# Mutating a minibinder against a Tulasnella lectin-domain protein

The binder covers a patch of strands and loops, mixing aromatic, acidic and small polar side chains, on the ricin B lectin domain-containing protein of Tulasnella calospora MUT 4182. All structures and outcomes here are computed, not measured.

Target sequence: MKFSVSTLALFAAVGSSAVVPRADNATSTSSACHSVHTGYLTVFPGDQPSKNIPVGLNGQNQVTYGVEADPKFLVEFQACPTLPDQAPNIDMYNGRIIKSGSTDCLTVSNPSAPTDGPFFLELAACQSDTVPPASQQWEYGNDFGAVVFWKGAAENDEVGWTDDAQSNPVVEQGTSRIELGCANSCSSFNITPEDQL

Starting binder, 88 residues in four helices: MTNKEKLVVIKKVLIAILKKYFEANPDNLAFQLALYHALAKLYYDIKRFVKKEKSDDFTLEEVIKKVKENENHREQMEKIIDLIEENQ

Each mutant is made from the incumbent, the best design so far, and compared with it. Mutated residues always belong to the binder.

## 1. Lys12 and Tyr44

With isoleucine in place of Lys12 and asparagine in place of Tyr44, the mutant is less likely to bind, by the model. Tyr44 lies against the target's Val147 and Phe149, whereas the smaller asparagine keeps only Phe149, and the binder shifts. Position 12 has no lasting contact either way.

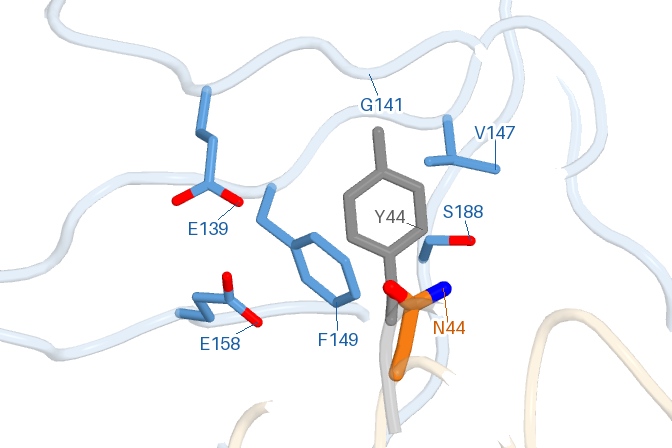
Asparagine (orange) in place of Tyr44 (gray), with target residues including Val147 and Phe149 in blue. Dashes in these pictures mark polar contacts in a single prediction; the text counts only contacts that most of the models share.

## 2. His37 and Ile80

Aspartate in place of His37 and valine in place of Ile80 make predicted binding far less likely. His37 rests on target Phe44 and hydrogen-bonds to target Asn52, while Ile80 is outside the interface. The mutant cannot be placed reliably, perhaps because a carboxylate suits that aromatic neighbor poorly.

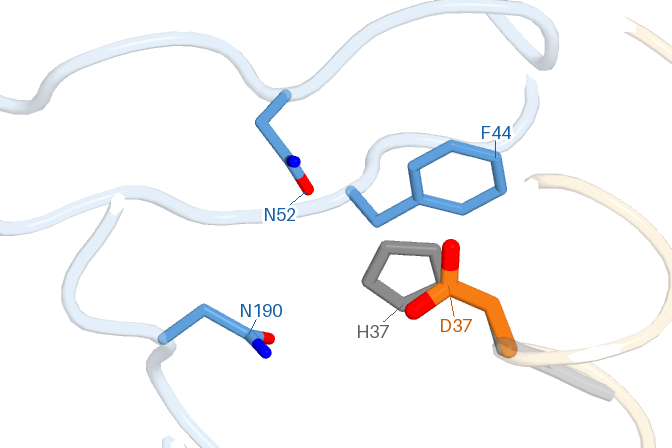
Aspartate in place of His37, overlaid on the incumbent's pose, near target Phe44 and Asn52.

## 3. Lys12 and Tyr44

Glutamate in place of Lys12 and leucine in place of Tyr44 leave the mutant less likely to bind in the model. Position 12 stays free. Leucine keeps target Phe149 but loses Val147, and the shifted binder's Arg48 loses its hydrogen bond to the target's Glu158 backbone. Hydrophobicity alone seems insufficient.

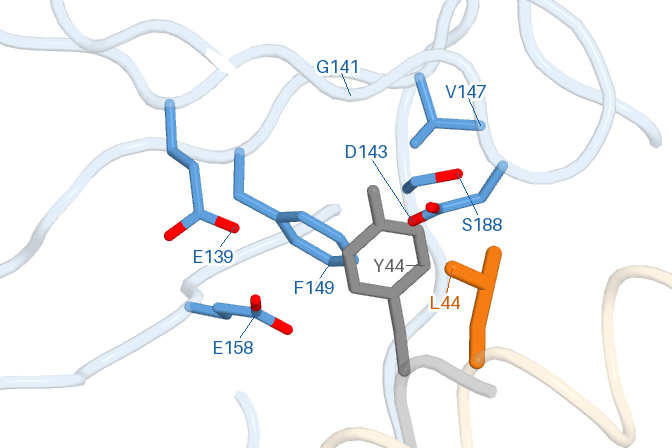
Leucine in place of Tyr44, near target Val147, Phe149 and Glu158.

## 4. Lys11 and Ile81

With asparagine in place of Lys11 and threonine in place of Ile81, the model finds binding about as likely as before. A hydrogen bond replaces the salt bridge to target Asp143, and position 11 leaves target Phe144. The binder moves, with Thr81 just grazing target Phe3. The incumbent stays.

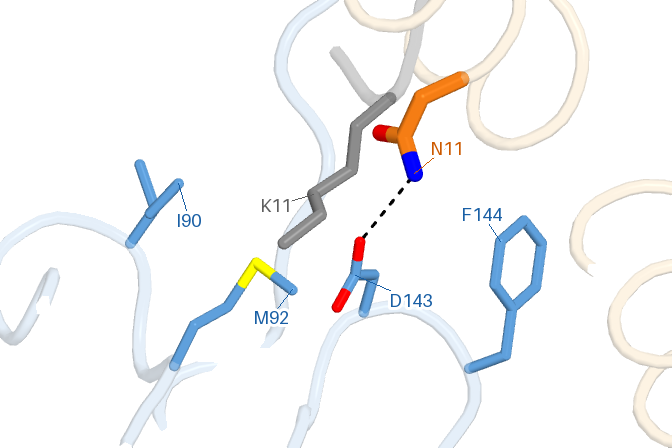
Asparagine in place of Lys11, beside target Asp143 and Phe144.

## 5. Val13 and Lys41

Phenylalanine in place of Val13 and methionine in place of Lys41 give a mutant predicted to be far less likely to bind. Val13 has no steady partner, but Lys41 pairs with the target's Asp163 and hydrogen-bonds to its Ser185, Ser187 and Cys186 backbone. Methionine cannot supply these bonds, which may explain why no convincing complex emerges.

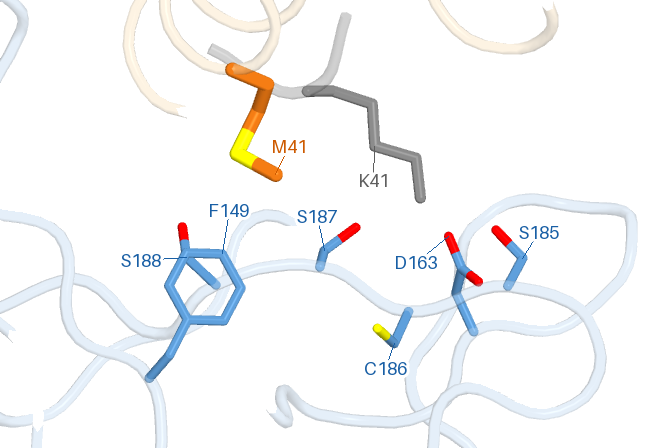
Methionine in place of Lys41, near target Asp163, Ser185 and Ser187.

## 6. Tyr44 and Met77

With lysine in place of both Tyr44 and Met77, modelled binding is much less likely. The binder's placement becomes uncertain. Met77 has no regular target contact in the incumbent, so suspicion falls on putting a charge against target Val147 and Phe149, although either mutation could contribute.

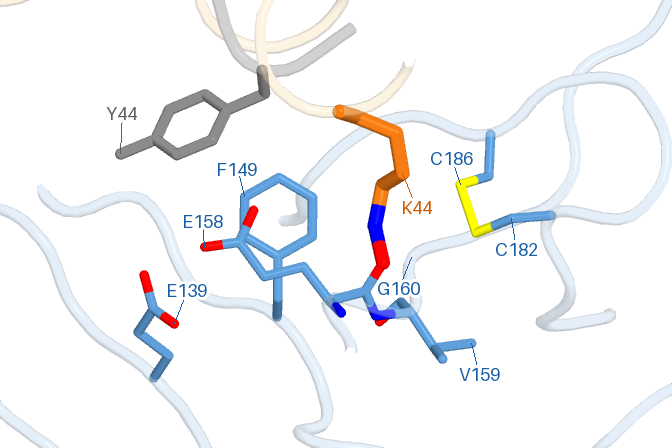
Lysine in place of Tyr44, near target Phe149 and Glu158.

## 7. Lys41 and Val67

Glycine in place of Lys41 and isoleucine in place of Val67 make binding far less likely, by the model. No dependable pose results. Val67 is off the interface, while glycine removes the amine that reaches target Asp163, again suggesting that this polar network matters.

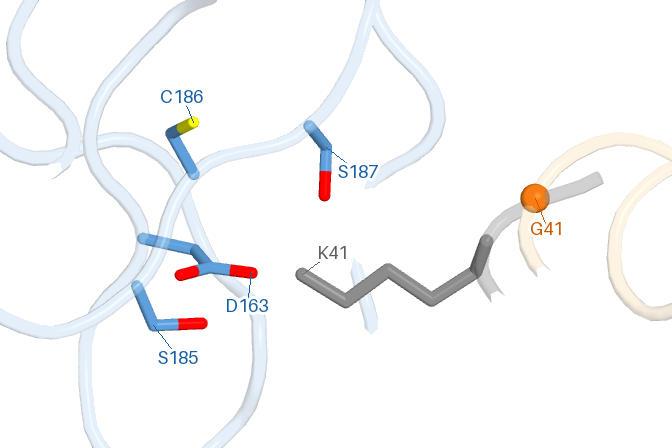
Glycine in place of Lys41, with target Asp163, Ser185, Cys186 and Ser187.

## 8. Ile17 and His37

Carrying leucine in place of Ile17 and glutamate in place of His37, this mutant is computed to be far less likely to bind. Ile17 has no stable contact to lose, and the new complex is uncertain. Glutamate, though longer than aspartate, apparently cannot replace the ring against target Phe44 either.

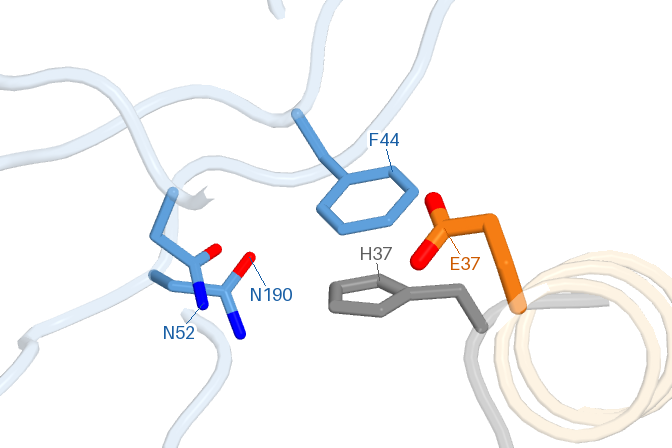
Glutamate in place of His37, near target Phe44, Asn52 and Asn190.

## 9. His37 and Leu60

Glutamate in place of His37, now with valine in place of Leu60, again makes predicted binding far less likely. Leu60 lies outside the interface, and no reliable pose appears. Similar losses with different companion mutations point to position 37 as the cause.

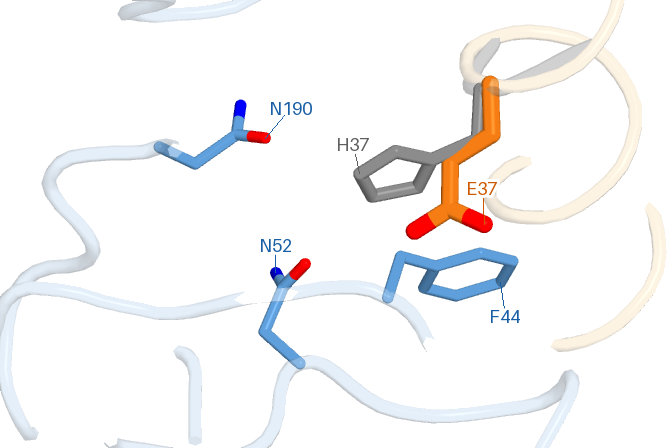
Glutamate in place of His37, superimposed on the incumbent's pose, with target Phe44 and Asn52.

## 10. Tyr44 and Glu78

With methionine in place of Tyr44 and tryptophan in place of Glu78, the model considers binding much less likely. It cannot position the mutant with confidence. A flexible chain may cover target Val147 and Phe149 less well than a ring, though added bulk at the previously noncontacting position 78 could also hurt.

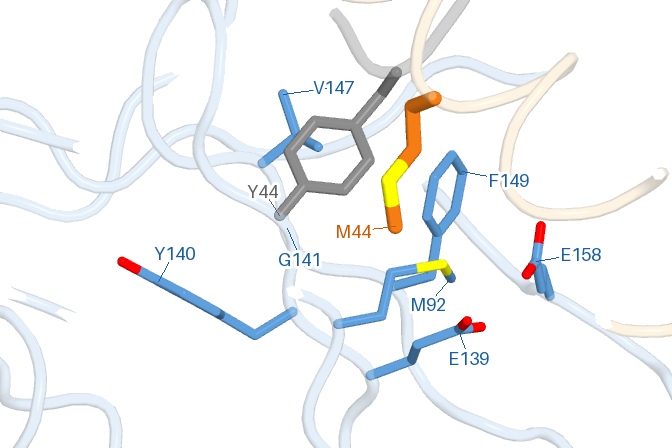
Methionine in place of Tyr44, beside target Val147 and Phe149.

## 11. Lys12 and Leu39

Valine in place of Lys12 and aspartate in place of Leu39 leave binding far less likely in the prediction. Lys12 has no consistent partner, but Leu39 presses against target Phe144. Burying an acid there is probably costly, and no trustworthy pose is found.

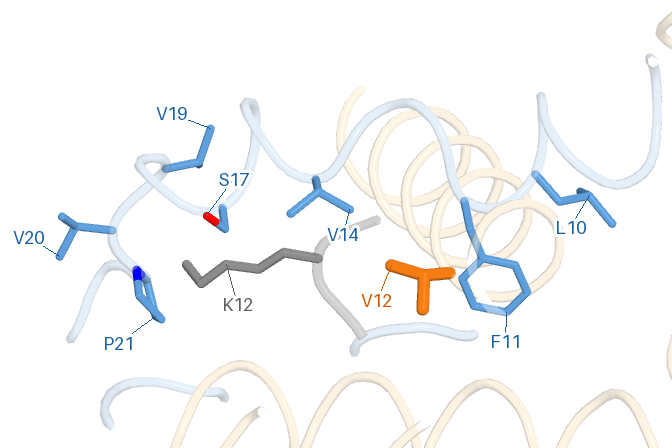
Valine in place of Lys12, overlaid on the incumbent's pose, with target Phe11, Val14 and Val19.

## 12. Ile15 and Lys68

With valine in place of Ile15 and leucine in place of Lys68, the mutant is more likely to bind, by the model. Valine retains isoleucine's contacts with target Asp143 and Phe144, while Leu68 meets target Phe11, which the lysine does not engage. The binder shifts, and its Lys4 gains a salt bridge to target Asp85. The added hydrophobic contact may help, but neither mutation is tested alone. Both carry forward.

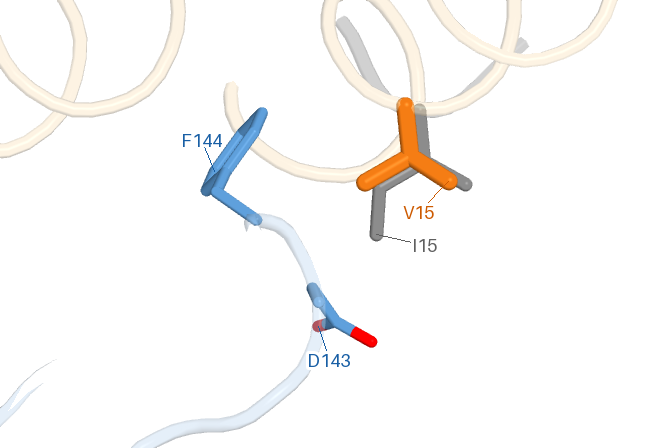
Valine in place of Ile15, beside target Asp143 and Phe144.

## 13. Ala34 and Tyr36

Glutamine in place of Ala34 and isoleucine in place of Tyr36 make predicted binding more likely. Alanine only brushes target Phe44 and Pro49, whereas glutamine lies against both and hydrogen-bonds to the Pro49 backbone. Ile36 keeps target Phe144 but gives up Gly145. Glutamine's reach plausibly helps, though the gain belongs to the pair, and both enter the incumbent.

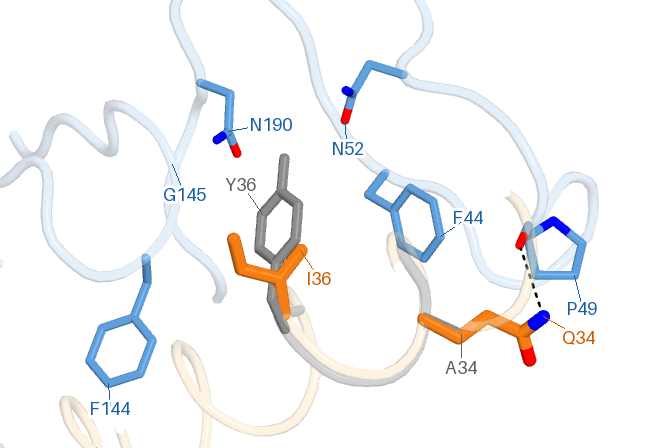
Glutamine in place of Ala34 and isoleucine in place of Tyr36, with target Phe44, Pro49 and Phe144.

## 14. Lys11 and Leu14

Methionine in place of Lys11 and phenylalanine in place of Leu14 leave the computed likelihood of binding about the same. Met11 loses the salt bridge to target Asp143 but reaches target Ile90. Phe14 stays on target Phe144, which gains binder Leu18 and loses binder Val15 and Leu39. The trades seem to cancel, and neither mutation is kept.

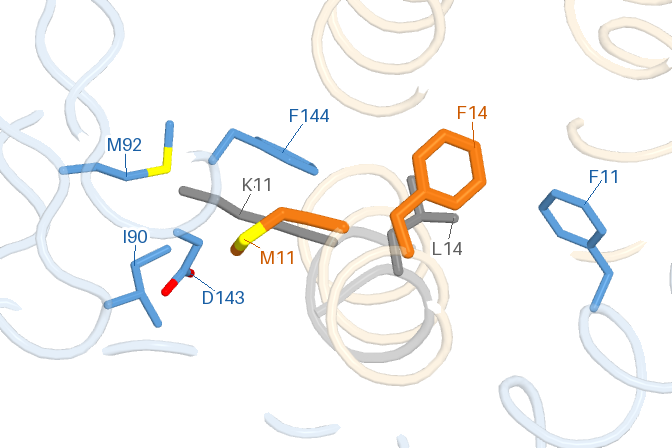
Methionine in place of Lys11 and phenylalanine in place of Leu14, near target Ile90, Asp143 and Phe144.

## 15. Leu39 and Arg74

With arginine in place of Leu39 and histidine in place of Arg74, modelled binding is far less likely. Arg39 still touches target Phe144 and adds a hydrogen bond to the target's Asp143 backbone. However, binder Leu14 leaves Phe144, and position 74 loses target Phe3. The lost packing may outweigh the new bond.

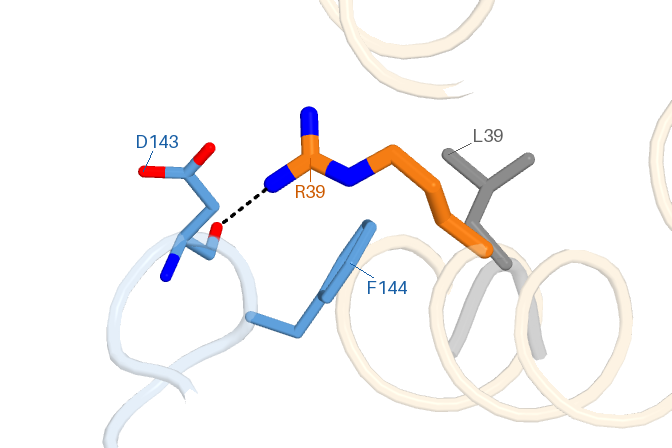
Arginine in place of Leu39, beside target Asp143 and Phe144.

## 16. Lys11 and Lys51

Arginine in place of Lys11 and serine in place of Lys51 give a mutant about as likely to bind, by the model. In a shifted pose, Arg11 preserves the salt bridge to target Asp143. Ser51 drops the bonds to target Asn156 and Glu158, and the contacts do not explain why this costs so little. The incumbent stays.

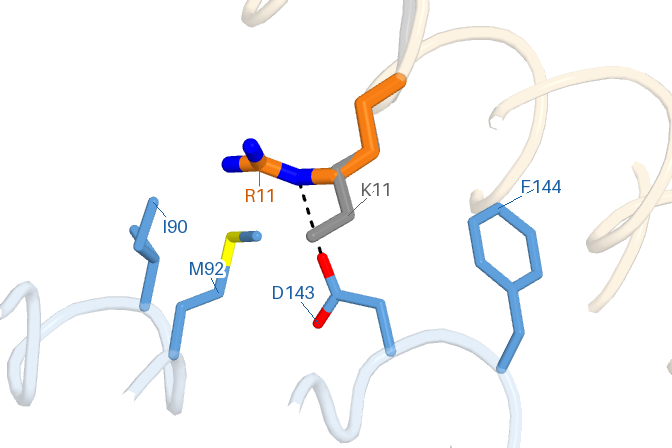
Arginine in place of Lys11, with the incumbent overlaid on the new pose, near target Asp143 and Phe144.

## 17. Leu39 and Glu69

Proline in place of Leu39 and leucine in place of Glu69 make predicted binding less likely. Pro39 keeps target Phe144, and position 69 remains off the interface. The binder moves, its Lys51 trading a hydrogen bond with target Asn156 for a salt bridge with target Asp157. Proline lacks a backbone NH and may distort helix 2.

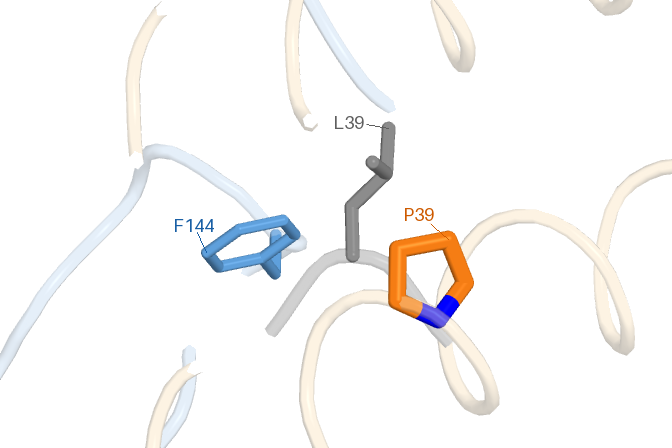
Proline in place of Leu39, beside target Phe144.

## What the predictions favor

The best design is mutant 13, with valine in place of Ile15, glutamine in place of Ala34, isoleucine in place of Tyr36 and leucine in place of Lys68. By the model, it has a confident interface and is far more likely to bind than the starting design.

Final sequence: MTNKEKLVVIKKVLVAILKKYFEANPDNLAFQLQLIHALAKLYYDIKRFVKKEKSDDFTLEEVIKKVLENENHREQMEKIIDLIEENQ

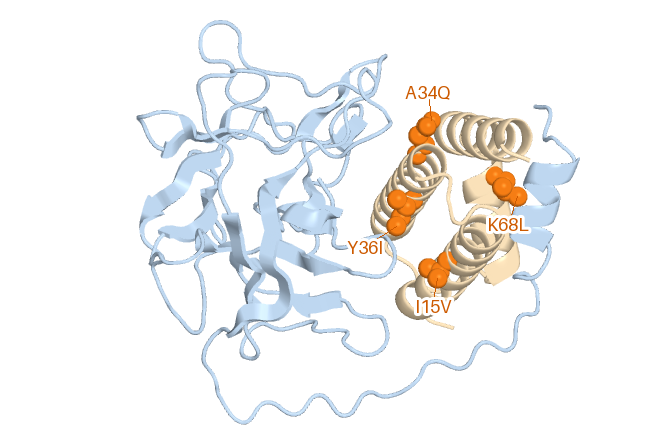
The final complex, with the target pale blue, the binder pale orange and the mutated side chains as orange spheres.

The predictions favor an interface built on binder helix 2: histidine at 37 for target Phe44 and Asn52, lysine at 41 for the polar cluster around target Asp163, and tyrosine at 44 across target Val147 and Phe149. Every mutant altering these fares worse, though each carries a second mutation.

They also favor nonpolar side chains at binder positions 14, 15, 36 and 39 around target Phe144, and glutamine at 34 reaching target Pro49. In the final complex, binder Ile64 and Met77 cover target Phe11, leaving Leu68's direct role uncertain. Binder positions 11 and 51 appear tolerant. The predictions argue against acids at 37, removing the amine at 41, losing the ring at 44, and charge or proline at 39.